User: How does this starting antibody Fv sit on its target, a NIPSNAP family protein from Microbacteriaceae?

Starting design: VH: EVQLVESGGGLVQPGGSLRLSCAASGFFSLISYSHWVRQAPGKGLEWVASIRNSGGGTSYADSVKGRFTISADTSKNTAYLQMNSLRAEDTAVYYCARDDFDGFTTVVVLNAFDYWGQGTLVTVSS VL: DIQMTQSPSSLSASVGDRVTITCRASQSVRYALAWYQQKPGKAPKLLIYSASFLYSGVPSRFSGSRSGTDFTLTISSLQPEDFATYYCQQNYSYPLTFGQGTKVEIK

Target: MITIHLRYQIDPEQLDTFTEYGRRWIRLVNRLGGDHHGYFLPAEGDNDEAFALFSFPSLAAYEQYRRAAETDQECIDAYELVRGTGCIVRFERRFQTPLFGDAAVMGEPA

Predicted complex (target, then binder):
Amino acid sequence: MITIHLRYQIDPEQLDTFTEYGRRWIRLVNRLGGDHHGYFLPAEGDNDEAFALFSFPSLAAYEQYRRAAETDQECIDAYELVRGTGCIVRFERRFQTPLFGDAAVMGEPA
Amino acid sequence: EVQLVESGGGLVQPGGSLRLSCAASGFFSLISYSHWVRQAPGKGLEWVASIRNSGGGTSYADSVKGRFTISADTSKNTAYLQMNSLRAEDTAVYYCARDDFDGFTTVVVLNAFDYWGQGTLVTVSS
Amino acid sequence: DIQMTQSPSSLSASVGDRVTITCRASQSVRYALAWYQQKPGKAPKLLIYSASFLYSGVPSRFSGSRSGTDFTLTISSLQPEDFATYYCQQNYSYPLTFGQGTKVEIK
Repeated sequence: MITIHLRYQIDPEQLDTFTEYGRRWIRLVNRLGGDHHGYFLPAEGDNDEAFALFSFPSLAAYEQYRRAAETDQECIDAYELVRGTGCIVRFERRFQTPLFGDAAVMGEPA
Repeated sequence: EVQLVESGGGLVQPGGSLRLSCAASGFFSLISYSHWVRQAPGKGLEWVASIRNSGGGTSYADSVKGRFTISADTSKNTAYLQMNSLRAEDTAVYYCARDDFDGFTTVVVLNAFDYWGQGTLVTVSS
Repeated sequence: DIQMTQSPSSLSASVGDRVTITCRASQSVRYALAWYQQKPGKAPKLLIYSASFLYSGVPSRFSGSRSGTDFTLTISSLQPEDFATYYCQQNYSYPLTFGQGTKVEIK
């Protein structure tokens, strides 16, 4: 299992556009075989940072998702939503092994 | 590694035609755009045209609209610039450039052309 | 159309000098501005993307900043290899446009 962690710097004046971008990618990643854990938008403090997390079974599965997205019309439309707007100023991508909550992590009673 | 190689430049008479090619080596994202940028001798950079690498999303500078056509062949990972009704003021070095979107790098470059070819010279002269 | 007005058009400086080049957009381009370096006979090279972020492999003496529609490229200590022409470019709306360039020459 591999989790992709995206950290975005965004133009705060275009948060509505970025929110629609995130809404679309939650569905698109799930449709293309991933498990999207959500977009995390500015709330308190800095108004220009956002995060997204999604998982695939393997790096190979992620590669196949990337290939499929390049020719998928809904994915193209989502990329075009933010292209040339400056909505996304910069973003970083990390590939990580997830540690999700289970009974042991969540502290089940003895 | 990504490399862009332009070809098809040369000497042509006014009113003539040329087709420029921009071949990419390595992996290029089909959602990225290819751009043509020209530079007349001793002058600055001028954007000419853009296309999404999968085809579509075309845009042109006013100075070339109706005369130039940008296209892409996704099977060859190549963009083309068809230049018709050439004029003396079209004389320039023509660069191809990409605003590439890599799916694996830690930091993704946005709002810029991060890959450029070496350029090909087009001379329009009697 | 968005016009990019670059100044100065040329400058002479000594090695070690701090060099500042400005670029003004005729209307808002938000953060969608890049800076390029071009040496004679060569293709442009990306220096700064999204107004202020240093491209990979570019020396830290280069920096970019934004104040509204005014953008600045700074070279904190000019080196011999920095003799070049510098261009700003907006990537916000078509037609994409470049500044007219700034030629940096050694004194």

Expert: All structures and binding outcomes here are computed predictions, not assay results. Numbering is sequential along each chain. Residues marked heavy or light are the binder's, and all others are the target's.

Heavy CDR3 runs along a target strand, making backbone hydrogen bonds with Phe91 and Arg93. On a neighbouring helix, Glu80 and Arg83 form salt bridges with heavy Arg52 and heavy Asp99, respectively. Heavy CDR1 reaches Glu70 and Tyr79, while the light chain covers Asp11, Glu13, Thr85, Val89 and Arg90.

User: The first trial is light Tyr92Arg, in CDR3, where the tyrosine rests against Thr85. Is it neutral for binding?

Expert: Yes, it is predicted to be neutral, so the starting design remains the current lead. Arginine still lies against Thr85 and adds a hydrogen bond to its backbone, with no evident benefit.

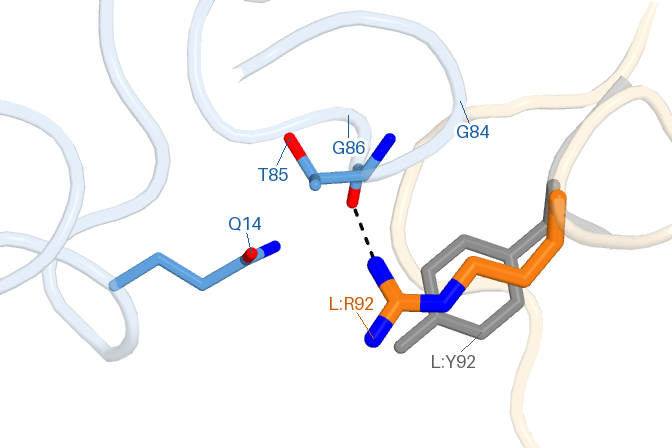
Light Tyr92Arg beside Gly84 and Thr85, with the old side chain gray, the new one orange and target residues blue. These views use one predicted model apiece and draw its polar contacts as dashes; the description keeps to bonds found in a majority of the models.

User: Heavy Phe101Trp/light Tyr92Arg changes both CDR3 loops, at residues touching Tyr79 and Thr85, respectively. Does it favour binding or disfavour it?

Expert: It favours predicted binding, and the pair becomes the current lead. Tryptophan contacts both Tyr79 and Val82, and its backbone bonds to Arg66, while arginine again bonds to Thr85. Since the light replacement was neutral alone, the gain probably comes from the larger ring covering more of the helix.

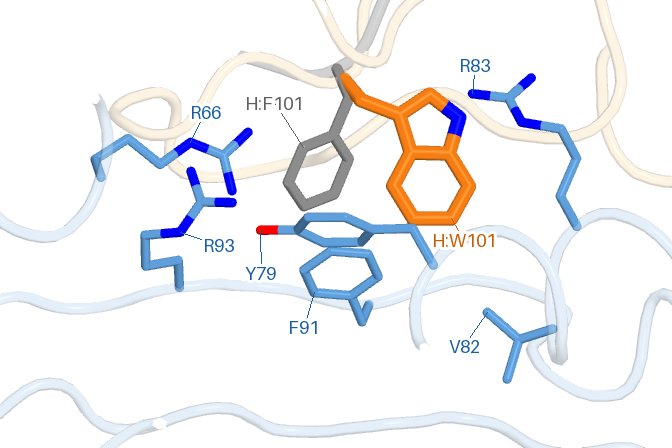
Heavy Phe101Trp among Arg66, Tyr79, Val82 and Arg83.

User: Rate heavy Gly103Tyr/light Tyr31Asn. The CDR3 glycine's backbone bonds to Tyr62 and Arg93, and the CDR1 tyrosine lies against Asp11 and Val89.

Expert: Very harmful, by prediction. Heavy Tyr103 loses the Tyr62 bond, and light Asn31 loses the Asp11 contact. The heavy loop may need glycine's flexibility, or the light loop its ring, but this trial cannot separate them.

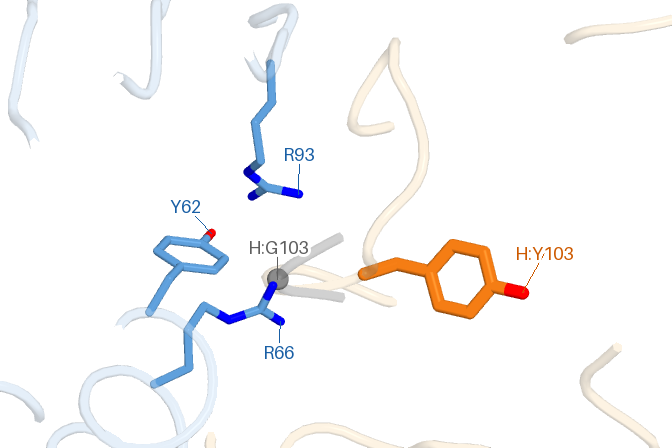
Heavy Gly103Tyr with Tyr62, Arg66 and Arg93.

User: Heavy Thr105Ser alters a CDR3 residue whose backbone bonds to Arg93. Which way does affinity shift?

Expert: Neither way; predicted affinity is about unchanged, and threonine stays. Serine makes the same backbone bond, suggesting that threonine's methyl group matters little.

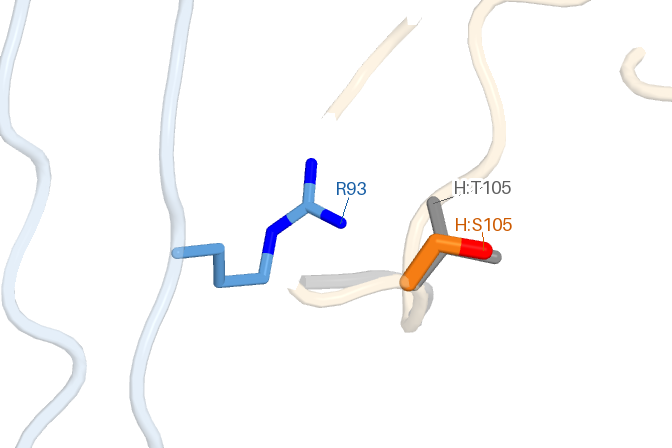
Heavy Thr105Ser beside Arg93.

User: Is heavy Leu30Met neutral? This CDR1 leucine only grazes Glu70 and Thr71.

Expert: Yes, modelled binding is similar, and leucine stays. Methionine bonds to Glu70 through its backbone, so the flexible side chain seems to offer little of its own.

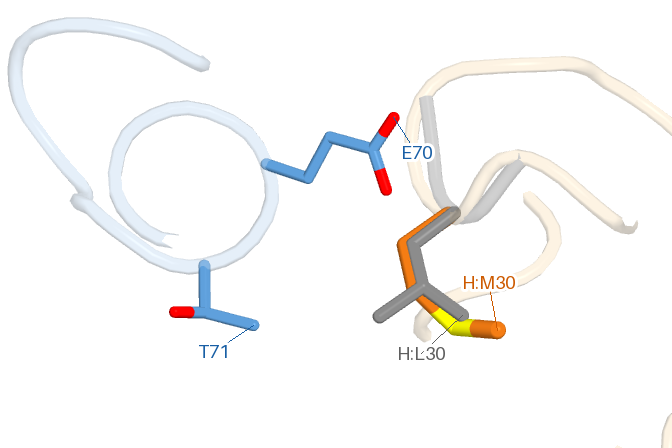
Heavy Leu30Met near Glu70 and Thr71.

User: Light Tyr49Leu replaces a framework tyrosine that lies against Arg90 and hydrogen-bonds to it. Does that favour binding or disfavour it?

Expert: It strongly disfavours predicted binding. Leucine makes no lasting target contact. It probably lacks what suits an arginine neighbour: a flat ring to rest on and a hydroxyl to accept a hydrogen bond.

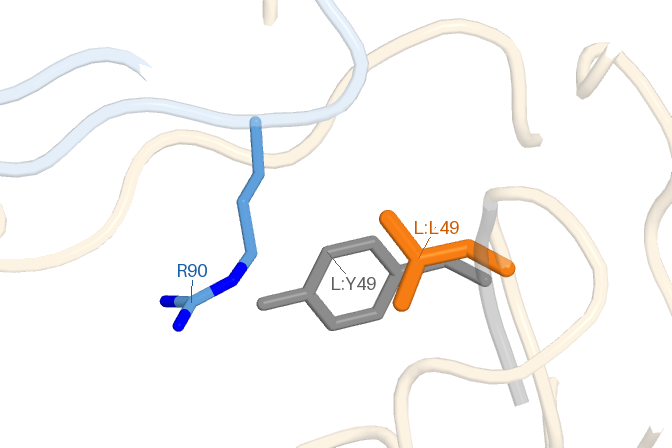
Light Tyr49Leu beside Arg90.

User: Rate heavy Tyr33Asp. This CDR1 tyrosine hydrogen-bonds to Glu80 and presses against both Glu80 and Arg83.

Expert: Very harmful to computed binding. Aspartate gains a salt bridge to Arg83, but the ring's packing and the Glu80 bond disappear. One charge pair apparently cannot repay those losses, particularly with acidic Glu80 nearby.

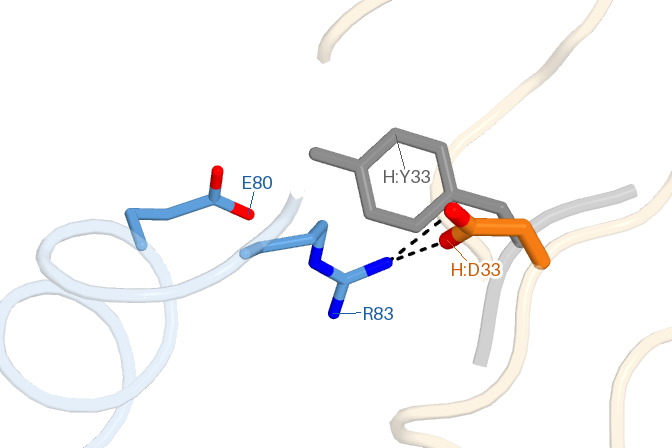
Heavy Tyr33Asp with Glu80 and Arg83.

User: Heavy Asp102Phe changes a CDR3 residue whose backbone bonds to Arg93. Predict the direction of affinity.

Expert: Neither direction; it is expected to stay level, so aspartate remains. Phenylalanine reaches Tyr79 and Phe91, and its backbone bonds to Arg66. Lost backbone bonds, from heavy Ile31 to Arg83 and heavy Gly103 to Tyr62, may cancel that extra packing.

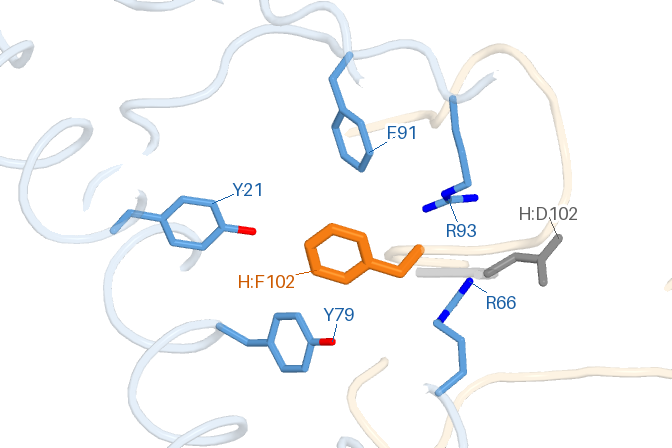
Heavy Asp102Phe among Arg66, Tyr79, Phe91 and Arg93.

User: Is heavy Ser29Lys/heavy Val107Phe neutral? The CDR1 serine hydrogen-bonds to Glu70, and the CDR3 valine rests on Arg90.

Expert: No, it is predicted to be highly detrimental. Lysine loses the Glu70 bond and brings positive charge near Arg66. Phenylalanine hardly meets Arg90, which also loses its bond to light Tyr49. Repulsion, excess bulk or both could be responsible.

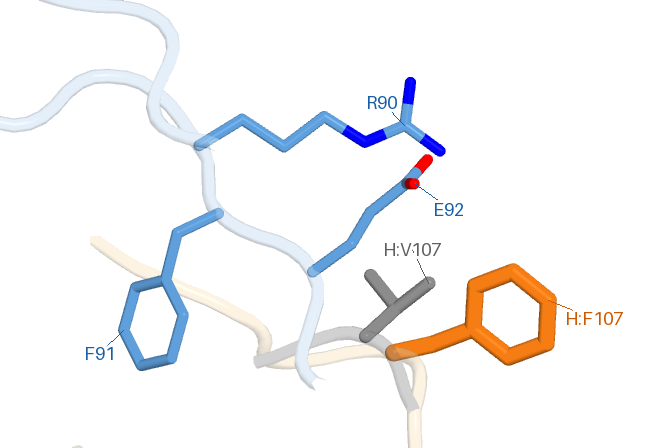
Heavy Val107Phe beside Arg90, Phe91 and Glu92.

User: Heavy Ser34Ala changes a CDR1 residue with no stable target contact. Is binding favoured or disfavoured?

Expert: Favoured, in the prediction, and the replacement joins the current lead. Alanine also stays off the target. Elsewhere, heavy Leu30 gains a backbone bond to Glu70 and heavy Asp102 a salt bridge to Arg93, while light Arg92 trades its Thr85 bond for packing. The effect seems indirect, perhaps through how the loops settle.

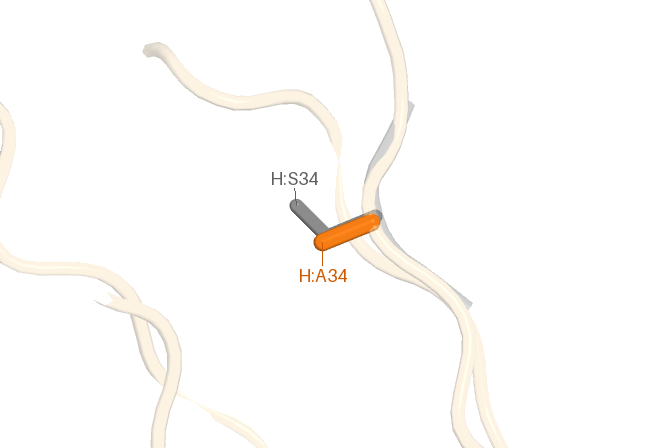
Heavy Ser34Ala, with no target residue close enough to show.

User: Rate heavy Phe104Gly, which removes a CDR3 ring lying against Tyr62 and Glu63.

Expert: Harmful, according to the prediction. Glycine merely brushes Arg93, and heavy Trp101 loses contacts with Arg66 and Arg83. New contacts along the loop apparently fail to make up for the missing ring and a probably looser backbone.

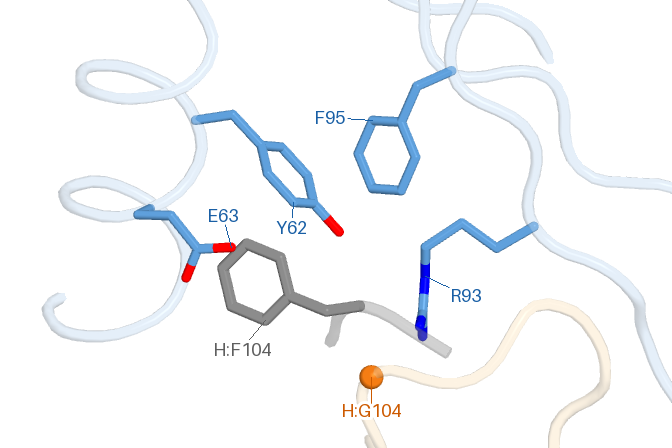
Heavy Phe104Gly with Tyr62, Glu63, Arg93 and Phe95.

User: Which way does heavy Ser29Arg/light Phe53Leu move affinity? The serine now only skims Arg66 and Glu70, while the CDR2 phenylalanine covers Gln9, Val89 and Arg90.

Expert: Downward; predicted affinity drops sharply. Arginine scarcely reaches Glu70, and neighbouring heavy CDR1 residues lose backbone bonds to Glu70 and Arg83. Leucine keeps Val89 and Arg90 but loses Gln9. Either replacement could explain the drop.

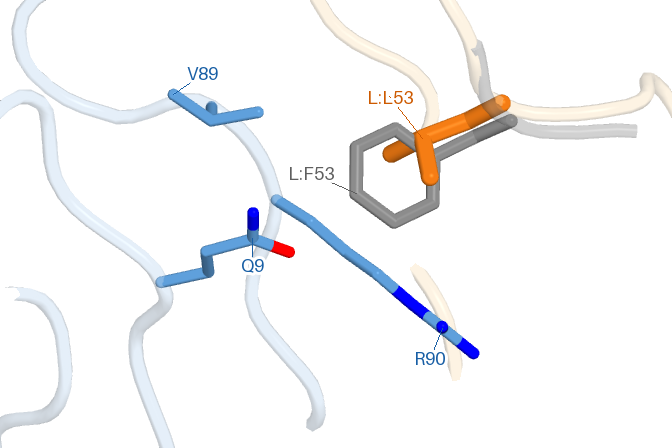
Light Phe53Leu beside Gln9, Val89 and Arg90.

User: Is heavy Ile31Trp neutral? This CDR1 isoleucine touches Glu70 and Tyr79, and its backbone bonds to Arg83.

Expert: No, it is very detrimental to modelled binding. Tryptophan adds contacts with Arg66 and Ala69, but the Arg83 bond goes, and heavy Trp101 leaves Val82 and Arg83. The bulky ring probably displaces a well-fitted neighbour.

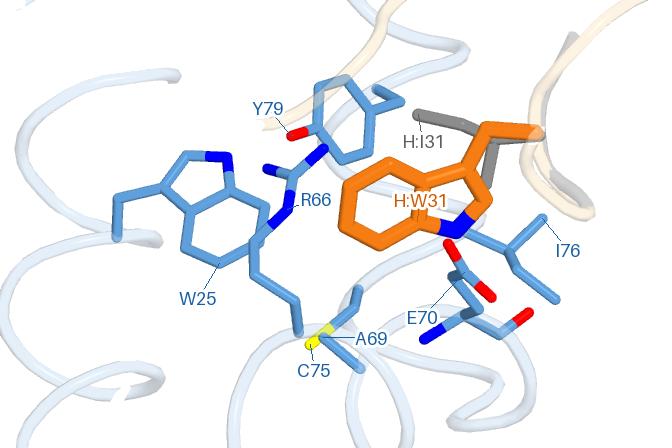
Heavy Ile31Trp among Arg66, Ala69, Glu70 and Tyr79.

User: Heavy Arg52Lys changes the CDR2 residue salt-bridged to Glu80. Does it favour binding or disfavour it?

Expert: It is predicted to disfavour it greatly. No reliable binding arrangement emerges, so the new contacts are unknown. Lysine keeps the charge, which suggests that arginine's reach and forked hydrogen-bonding group matter.

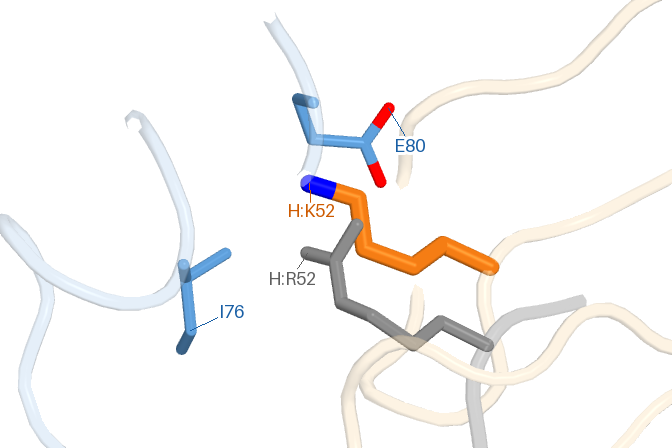
Heavy Arg52Lys with Ile76 and Glu80.

User: Rate heavy Ser54Asp, at a CDR2 serine with no consistent target contact.

Expert: Beneficial, by prediction, and it enters the current lead. Aspartate only grazes Ile76, while heavy Arg52 gains packing against Glu80 and heavy Asp102 loses its Arg93 salt bridge. The acid might help position heavy Arg52, but the contacts don't clearly explain the gain.

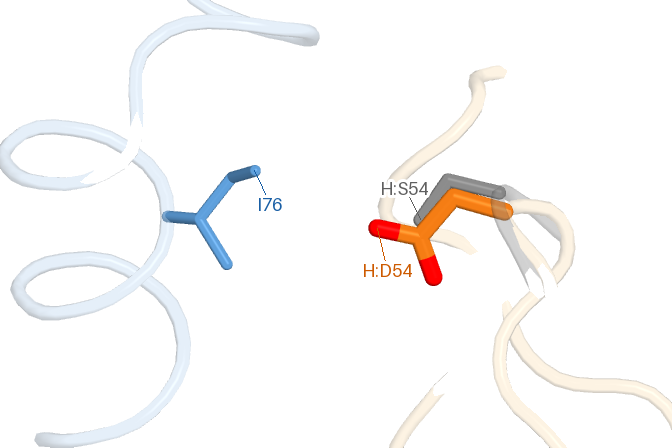
Heavy Ser54Asp near Ile76.

User: Predict how heavy Ser29Lys alone shifts affinity. The serine now makes only faint contact with Glu70.

Expert: Downward; computed affinity falls steeply. Lysine brushes Arg66, and the backbone bonds from heavy Leu30 to Glu70 and heavy Ile31 to Arg83 disappear. A long positive side chain near Arg66 probably unsettles CDR1, which also fits both earlier pairs involving this position.

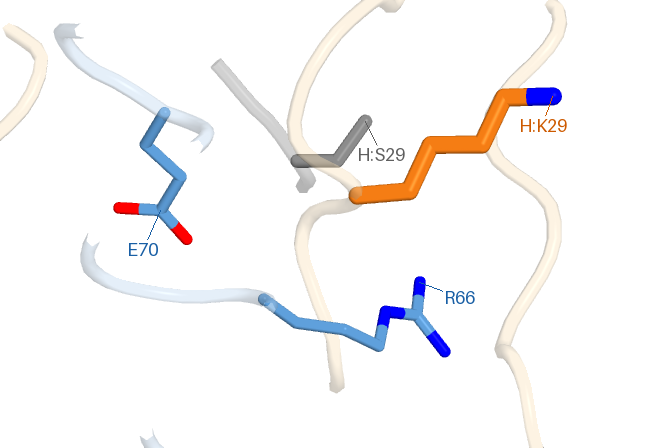
Heavy Ser29Lys near Arg66 and Glu70.

User: Is heavy Arg52Ser neutral? The arginine now both rests against Glu80 and forms a salt bridge with it.

Expert: No, predicted binding suffers badly. The complex is too uncertain to describe contacts. Short, uncharged serine presumably cannot hold Glu80, and together with the lysine result this points to a need for arginine itself.

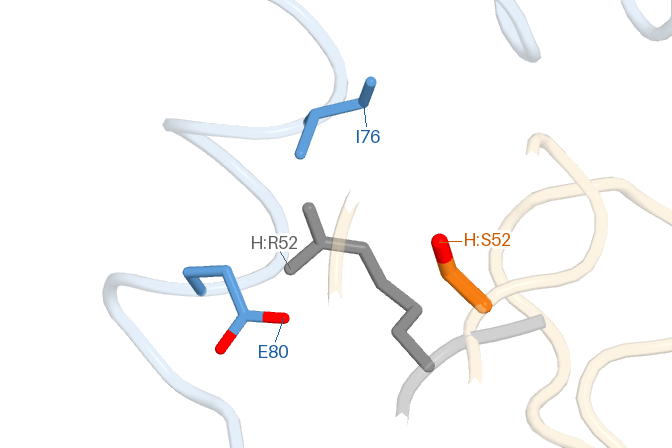
Heavy Arg52Ser with Ile76 and Glu80.

User: Which design comes out best overall?

Expert: The one carrying heavy Ser34Ala/heavy Ser54Asp/heavy Phe101Trp/light Tyr92Arg. Its predicted binding is far better than the starting design's, and its interface is modelled with confidence.

Final design: VH: EVQLVESGGGLVQPGGSLRLSCAASGFFSLISYAHWVRQAPGKGLEWVASIRNDGGGTSYADSVKGRFTISADTSKNTAYLQMNSLRAEDTAVYYCARDDWDGFTTVVVLNAFDYWGQGTLVTVSS VL: DIQMTQSPSSLSASVGDRVTITCRASQSVRYALAWYQQKPGKAPKLLIYSASFLYSGVPSRFSGSRSGTDFTLTISSLQPEDFATYYCQQNRSYPLTFGQGTKVEIK

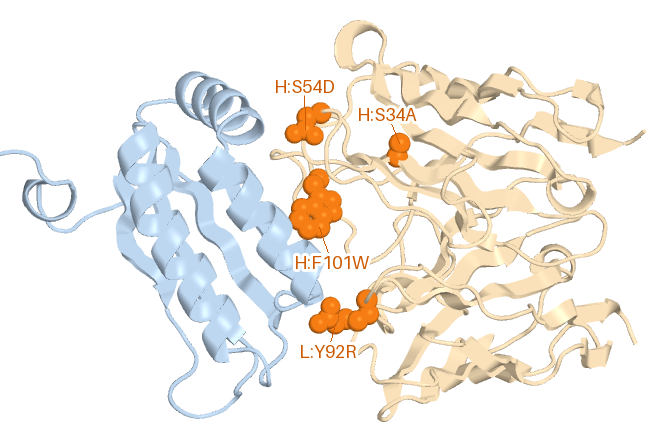
The whole final complex, with the target pale blue, the binder pale orange and side chains that differ from the start as orange spheres.

User: What does this target want from a binder?

Expert: At the helix bearing Glu80 and Arg83, the predictions favour arginine at heavy 52, tyrosine at heavy 33 and a large aromatic, tryptophan, at heavy 101, with compact isoleucine nearby at heavy 31. Along the strand, they favour heavy CDR3 backbone bonds to Arg93 and light Tyr49 against Arg90. A ring at heavy 104 suits Tyr62 and Glu63. Alanine at heavy 34 and aspartate at heavy 54 help despite little or no direct contact, while heavy 30, 102 and 105 and light 92 tolerate the alternatives tried.

The predictions argue against a long positive side chain at heavy 29, tryptophan's bulk at heavy 31, even lysine in place of heavy Arg52, and removing the rings at heavy 33, heavy 104 or light 49. Keeping heavy Gly103, heavy Val107, light Tyr31 and light Phe53 is prudent, though their replacements were tried only in pairs.